Student: How does a nanobody grip a site that mixes exposed aromatic rings, strand backbone able to hydrogen-bond, and charged loop residues? The target is a fimbrial protein from Gammaproteobacteria.

Target sequence: SLTSPVGFSIRLTECSTAVSDQVKVAFYGVTDGKDPQVFKAGEGVNAASGIGLALFNELGQIIEPNTHSGFLSRLHEGDNTLRFHARYRATSREVTGGNANAFTWFALTYQ

Starting nanobody: AVQLQASGGGFVQPGGSLRLSCAASGFTVSSYAMGWFRQAPGKEREFVSSIQRGSDDTNYADSVKGRFTISRDNSKNTVYLQMNSLRAEDTATYYCAKMSSRHGSIGLIYWGQGTQVTVSS

Predicted starting complex, target first:
Amino acid sequence: SLTSPVGFSIRLTECSTAVSDQVKVAFYGVTDGKDPQVFKAGEGVNAASGIGLALFNELGQIIEPNTHSGFLSRLHEGDNTLRFHARYRATSREVTGGNANAFTWFALTYQ
Amino acid sequence: AVQLQASGGGFVQPGGSLRLSCAASGFTVSSYAMGWFRQAPGKEREFVSSIQRGSDDTNYADSVKGRFTISRDNSKNTVYLQMNSLRAEDTATYYCAKMSSRHGSIGLIYWGQGTQVTVSS
Repeated sequence: SLTSPVGFSIRLTECSTAVSDQVKVAFYGVTDGKDPQVFKAGEGVNAASGIGLALFNELGQIIEPNTHSGFLSRLHEGDNTLRFHARYRATSREVTGGNANAFTWFALTYQ
Repeated sequence: AVQLQASGGGFVQPGGSLRLSCAASGFTVSSYAMGWFRQAPGKEREFVSSIQRGSDDTNYADSVKGRFTISRDNSKNTVYLQMNSLRAEDTATYYCAKMSSRHGSIGLIYWGQGTQVTVSS
């Protein structure tokens, strides 16, 4: 592994379980050319190569990019926090250092 | 209020072309990453293309590379998707998207209403 996992979260405020008690989260973006399970890392002149950014749910399961079936989370009344982590992952036997920025968008679907 | 109006869809034969337009109001398209997504009946919505804020850096799903081109016209506050060499599998509702980002690399997708593209003989 190239780096330690980095946690992040999405906060949902003022939820009402009478309306919806579950939410799906999906993450979208450009994937790595060799590994569709990770987002492309690195852009520009000094981009790193052979690495991508993998996203995981709170249970440690990988979240496949561009897939609506990400994960389903049960909601409580009031405020909810959805927790994730990201980890760089090698996508080639040869990895070069450099800019490893990755971008993703997320969408919420209440069920 | 932020609004995204996708238009330009229609019926086209395989090999044909269409240009989709996404007129934006309530924000400046050059200040945000913008994208196109699509959803075929019975399938999940999927990423098609994006264009970065402030620059013309673009990205495409592998399935559309070389056939689709995203562009932006700042004077009309509009994003386009030029679709060439259309195939039956390109049939879908196409959605324009604005990436809302507070902290750099992760943003919330704001969806416009979709426009239907149907490719059939």

Tutor: It has to suit both the nonpolar and the polar parts. Initially, its CDR3 loop pairs with the target strand at Thr104 and Phe106, while several binder side chains gather around target Trp105. All structures and binding outcomes here are computational estimates, with no measurements behind them. Numbering is sequential along each chain, not an antibody scheme.

Student: What happens with binder Met99 to Asn, in CDR3?

Tutor: It is predicted to improve binding and is carried forward. Methionine rests against target Trp105. Asparagine keeps that contact and adds a hydrogen bond to the backbone of target Thr104, a plausible source of the gain. Nearby, binder Gln52 now meets target Phe103.

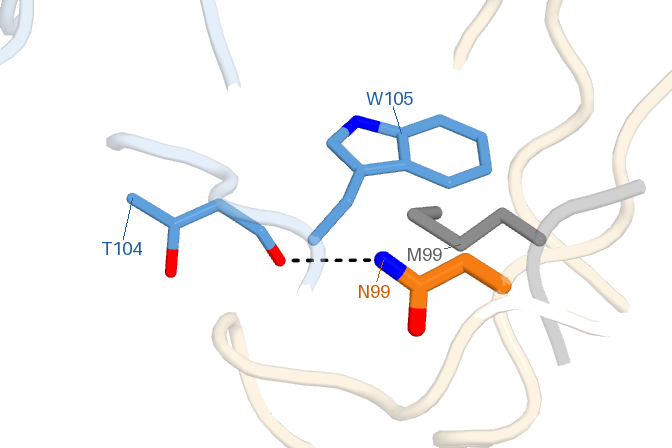
Met99 to Asn, with the old side chain gray, the new one orange, and target Thr104 and Trp105 blue. Here and below, any dashes link polar atoms that lie close in one sampled model; the discussion ignores those that don't recur across predictions.

Student: And Ser105 to Arg with Gly107 to Pro, also in CDR3?

Tutor: That design scores far below the best design so far, with no reliable bound structure. Both original residues pair with the target strand through their backbones. Proline lacks an amide hydrogen and could break that pairing, though arginine may share the blame.

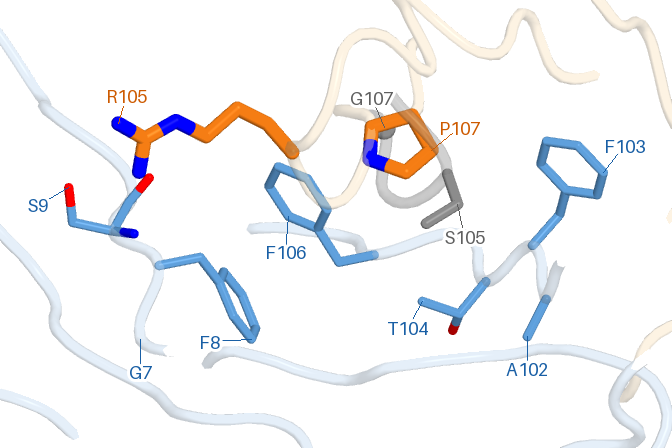
Ser105 to Arg and Gly107 to Pro, near target Ala102, Phe103, Thr104 and Phe106.

Student: What about the binder's Leu108 to Glu?

Tutor: The calculation favors it, so it stays. Both side chains lie against target Phe106 and target Leu108, so the contacts do not explain the gain.

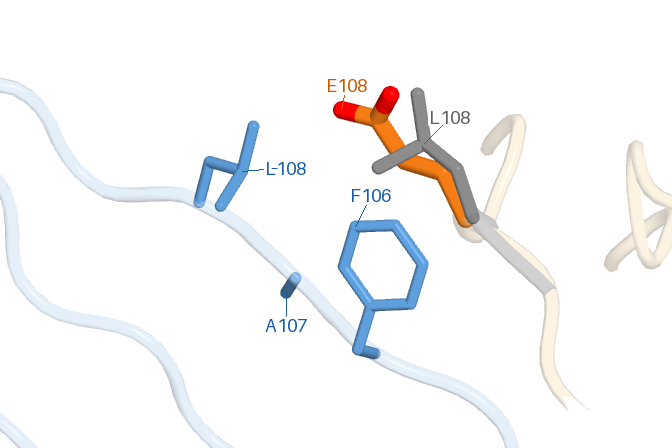
Binder Leu108 to Glu, beside target Phe106, Ala107 and Leu108.

Student: Suppose we combine Ala33 to Trp in CDR1 with Gln52 to His in CDR2?

Tutor: This is expected to be a weaker binder. Tryptophan reaches target Phe103 and Trp105, whereas alanine only grazes the latter. Histidine preserves a hydrogen bond to target Glu43 but loses glutamine's contact with Phe103. Neither mutation can be singled out.

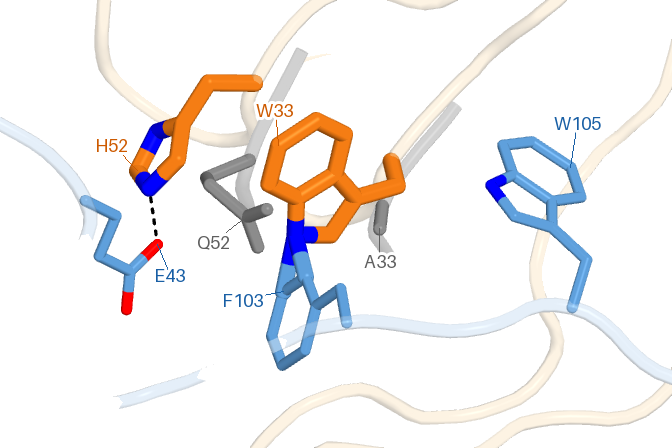
Ala33 to Trp and Gln52 to His, with target Glu43, Phe103 and Trp105.

Student: How do Ser50 to Asp and Asp57 to Ile fare in CDR2?

Tutor: Together they are computed to be favorable, and both are kept. Asp50 adds a hydrogen bond to target Trp105, which serine merely touches. Ile57 replaces a negative charge near target Glu43 with a packing contact, presumably easing repulsion. The gain comes even though binder Ser105 lets go of target Ala102 and Phe103.

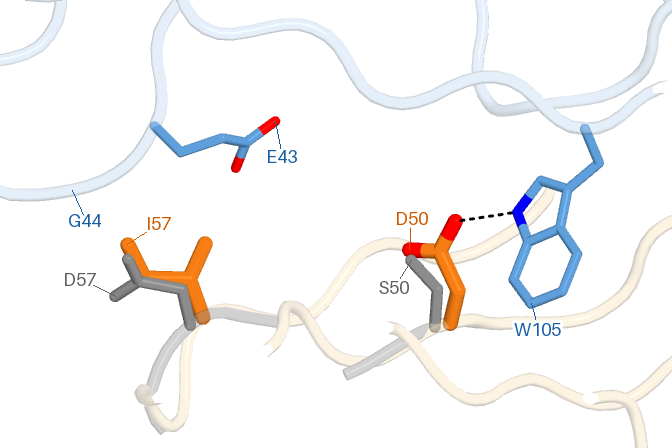
Ser50 to Asp and Asp57 to Ile, with target Glu43, Gly44 and Trp105.

Student: What follows from Met34 to Ile in CDR1, plus Asn99 to Tyr?

Tutor: They are predicted to impair binding severely, leaving no dependable complex. Met34 hardly meets the target, while Asn99 bonds to its backbone. A bulky tyrosine may not fit there, but that effect is not isolated.

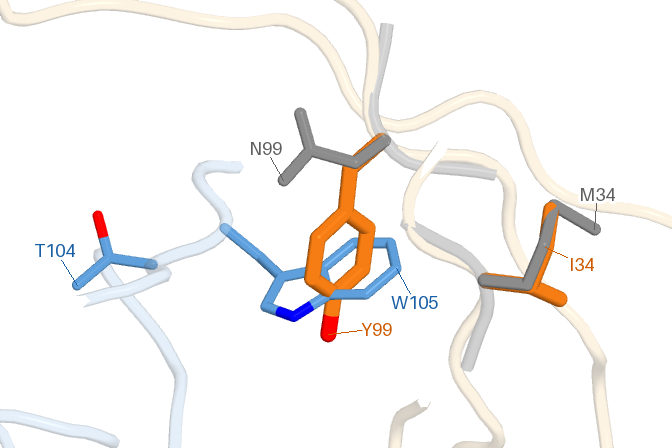
Met34 to Ile and Asn99 to Tyr, overlaid on the earlier design's pose, with target Thr104 and Trp105.

Student: And binder Ser105 to Thr?

Tutor: It scores about level with the best design so far, so serine stays. Threonine retains the backbone pairing with target Thr104, hydrogen-bonds to target Ala102 and touches Phe103, yet the extra contacts bring no evident benefit.

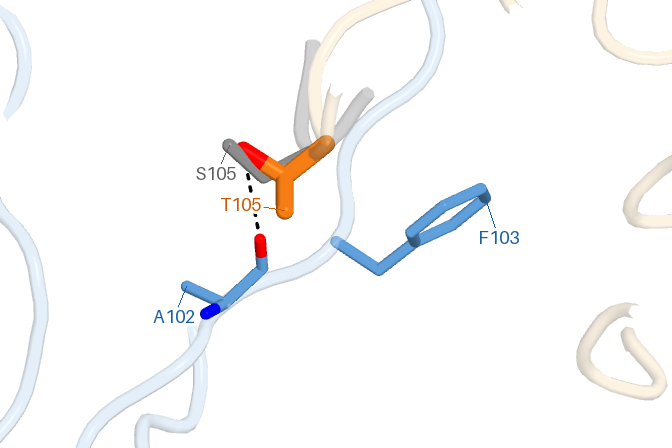
Ser105 to Thr, beside target Ala102 and Phe103.

Student: What does binder Asp50 to Val do?

Tutor: It is disfavored by the calculation. Valine still touches target Trp105 but cannot accept a hydrogen bond from its ring NH. This suggests that aspartate's bond matters in its own right.

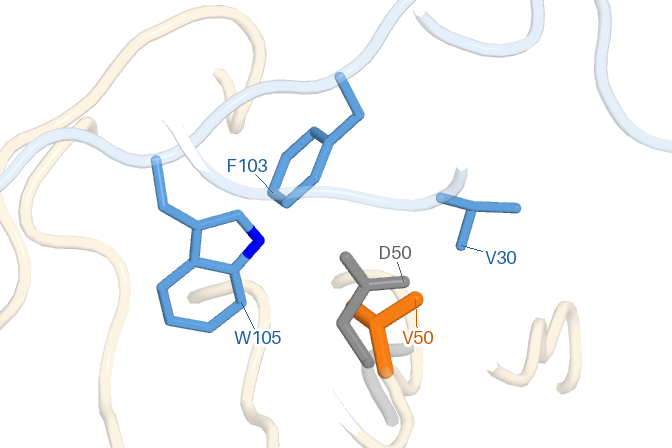
Asp50 to Val, with target Val30, Phe103 and Trp105.

Student: How about Glu108 to Phe in CDR3?

Tutor: A weaker binder is expected. In this comparison glutamate touches target Phe106, while phenylalanine also reaches target Leu108. The added nonpolar contact leaves the loss unexplained.

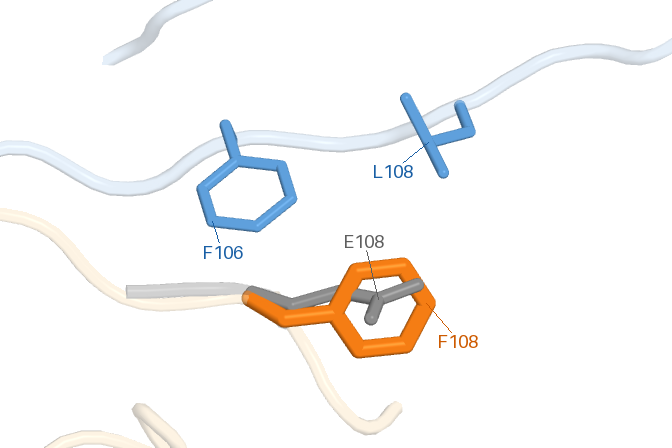
Glu108 to Phe, against target Phe106 and Leu108.

Student: And Gln52 to Arg in CDR2, with Ile106 to Ser in CDR3?

Tutor: This design scores above the best design so far and replaces it. Arginine keeps glutamine's contacts with target Glu43 and Phe103 and adds a salt bridge to that glutamate. Serine trades isoleucine's packing against target Phe8 and Phe106 for a hydrogen bond to target Thr104. Either or both could be responsible.

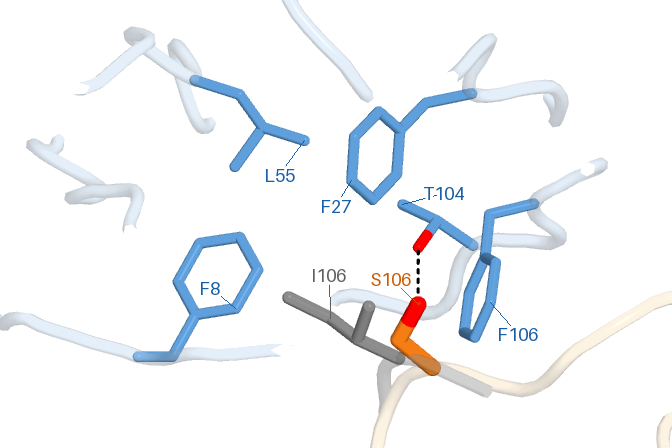
Ile106 to Ser, with target Phe8, Phe27, Thr104 and Phe106.

Student: What comes of binder Met34 to Phe?

Tutor: Predicted binding is essentially unchanged, and methionine is retained. Either residue only brushes target Trp105, and binder Ala97 loses its contact with that ring at no apparent cost.

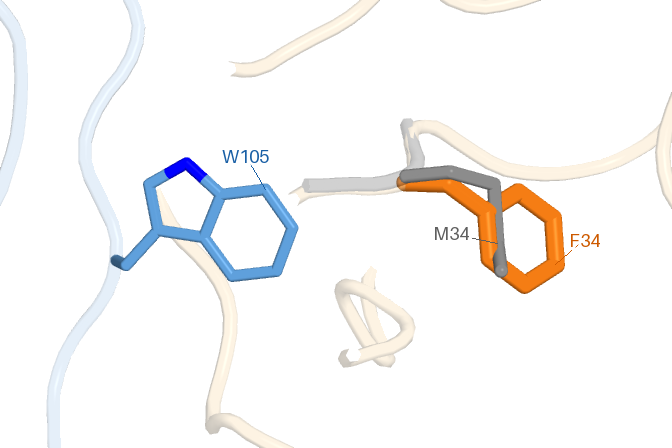
Met34 to Phe, near target Trp105.

Student: What about Gly35 to Trp in CDR1, with Ser106 to Lys?

Tutor: The pair is computed to be highly unfavorable, and the binder cannot be placed reliably. Gly35 lies at the fringe of target Trp105, and Ser106 bonds to target Thr104. Crowding at the first or a lost bond at the second could contribute.

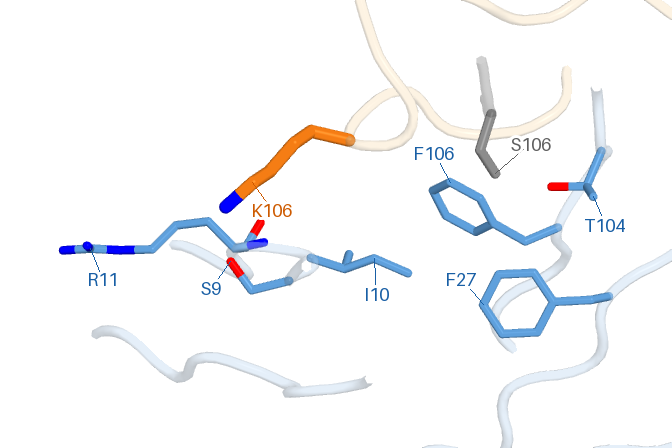
Ser106 to Lys, overlaid on the earlier design's pose, with target Arg11, Thr104 and Phe106.

Student: And Gly35 to Asn alone?

Tutor: It is expected to be a much weaker binder, again without a trustworthy complex. Since glycine scarcely contacts target Trp105, its value probably lies in leaving room or permitting a particular backbone shape.

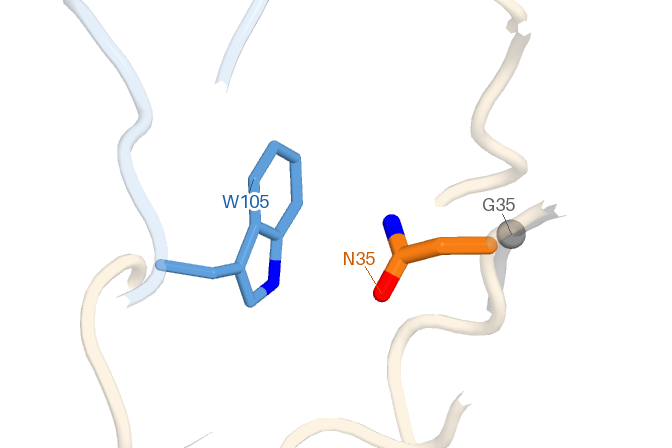
Gly35 to Asn, near target Trp105.

Student: How does the binder fare with Gly35 to Leu and Glu108 to Tyr?

Tutor: The calculation strongly disfavors it, and no convincing bound arrangement emerges. Tyrosine replaces a glutamate lying against target Phe106 and Leu108. The effects cannot be separated, but the result fits a need for glycine at binder position 35.

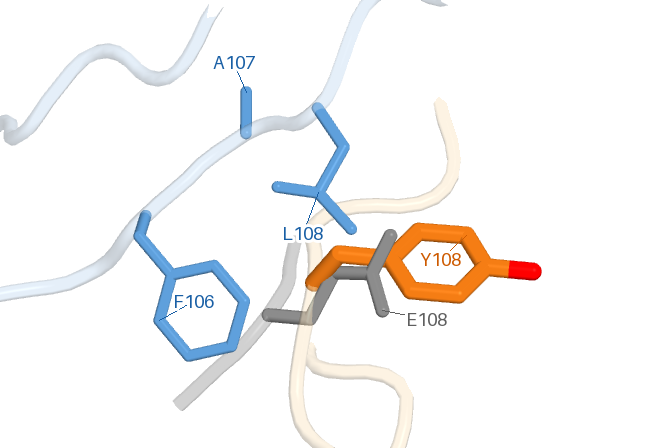
Glu108 to Tyr, with target Phe106, Ala107 and Leu108.

Student: What does Asn59 to Ile do in CDR2?

Tutor: It is predicted to impair binding. Both residues touch target Val30, but binder Ile57 loses contact with target Glu43, so the cost may be indirect.

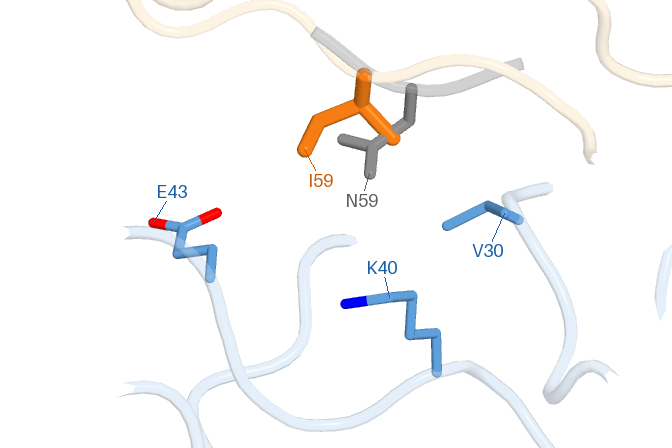
Asn59 to Ile, with target Val30, Lys40 and Glu43.

Student: And binder Asp50 to Ser with Glu108 to Gly?

Tutor: That scores far below the best design so far. Serine gives up the hydrogen bond to target Trp105, and glycine loses nearly all the packing against target Phe106 and Leu108. New contacts from framework Glu44 to target Thr67 and His68 evidently do not compensate.

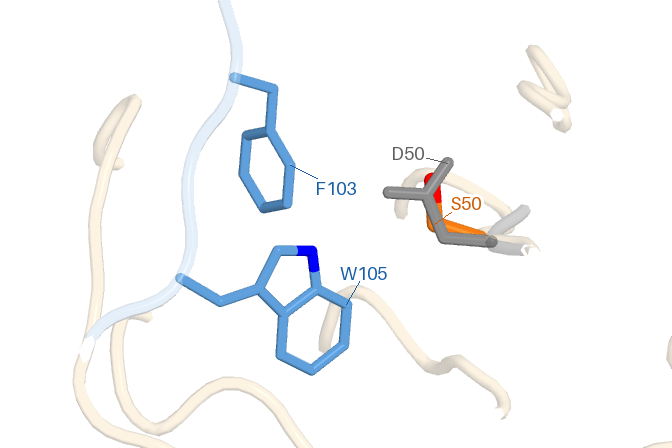
Asp50 to Ser, beside target Phe103 and Trp105.

Student: Suppose the binder takes Ala33 to Gln and Gly107 to Ile?

Tutor: A much weaker binder is expected. Position 33 switches its contact from target Phe103 to Trp105. Ile107 maintains the strand pairing and also presses on Trp105, while binder Asn99 loses its hydrogen bond and aromatic contacts. The larger side chains may displace it, outweighing contacts gained elsewhere.

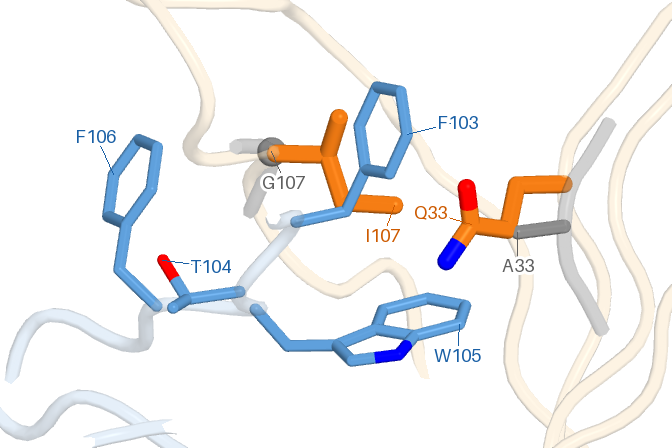
Ala33 to Gln and Gly107 to Ile, with target Phe103, Thr104, Trp105 and Phe106.

Student: What about Lys98 to Trp with Gly107 to Asn, in CDR3?

Tutor: They are computed to be unfavorable. Position 98 stays marginal to the interface, but Asn107 loses glycine's backbone bonds to target Thr104 and Phe106. Binder Asn99, Ser105 and Ser106 also lose their bonds to Thr104, suggesting that the paired strands separate.

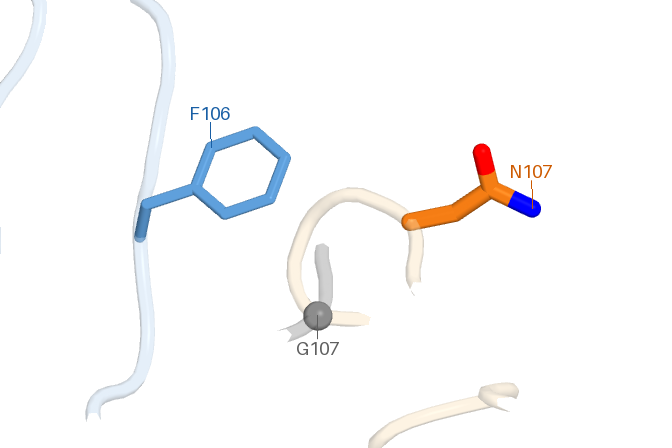
Gly107 to Asn near target Phe106, with the old binder overlaid on the new pose.

Student: Which design comes out best overall?

Tutor: The one carrying Ser50 to Asp, Gln52 to Arg, Asp57 to Ile, Met99 to Asn, Ile106 to Ser and Leu108 to Glu. It is expected to be a much stronger binder than the start, and its interface is modelled with confidence.

Final sequence: AVQLQASGGGFVQPGGSLRLSCAASGFTVSSYAMGWFRQAPGKEREFVSDIRRGSDITNYADSVKGRFTISRDNSKNTVYLQMNSLRAEDTATYYCAKNSSRHGSSGEIYWGQGTQVTVSS

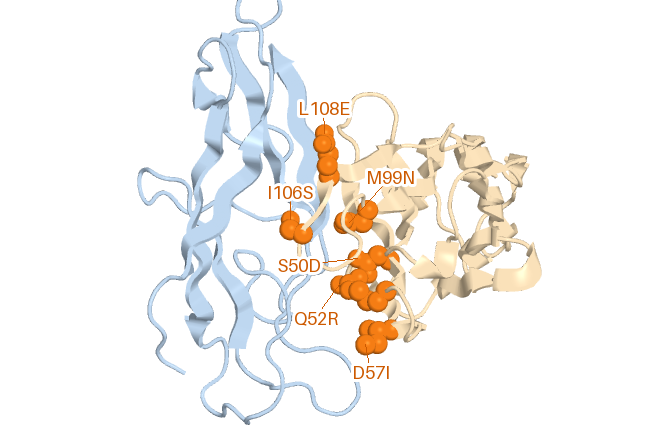
The final complex, with the target pale blue, the binder pale orange and the mutated side chains as orange spheres.

Student: So what does this target want from a binder?

Tutor: The predictions favor a CDR3 that pairs with target Thr104 and Phe106 through the backbones of binder Ser105, Gly107 and Ile109. Aromatic framework residues Phe37 and Phe47 cover target Tyr28 to Val30.

They also favor well-placed polar groups: binder Asp50 bonding to target Trp105, and a compact Asn99 bonding to the strand backbone. Near target Glu43, positive Arg52 and uncharged Ile57 suit the chemistry, as Ser106 does beside target Thr104, although each is supported only as part of a pair. At binder position 108, glutamate is preferred to leucine or phenylalanine, and at 59, asparagine to isoleucine.

The predictions argue against replacing binder Gly35 or Gly107, removing Asp50's hydrogen bond, or adding hydrophobic bulk simply because the site is aromatic.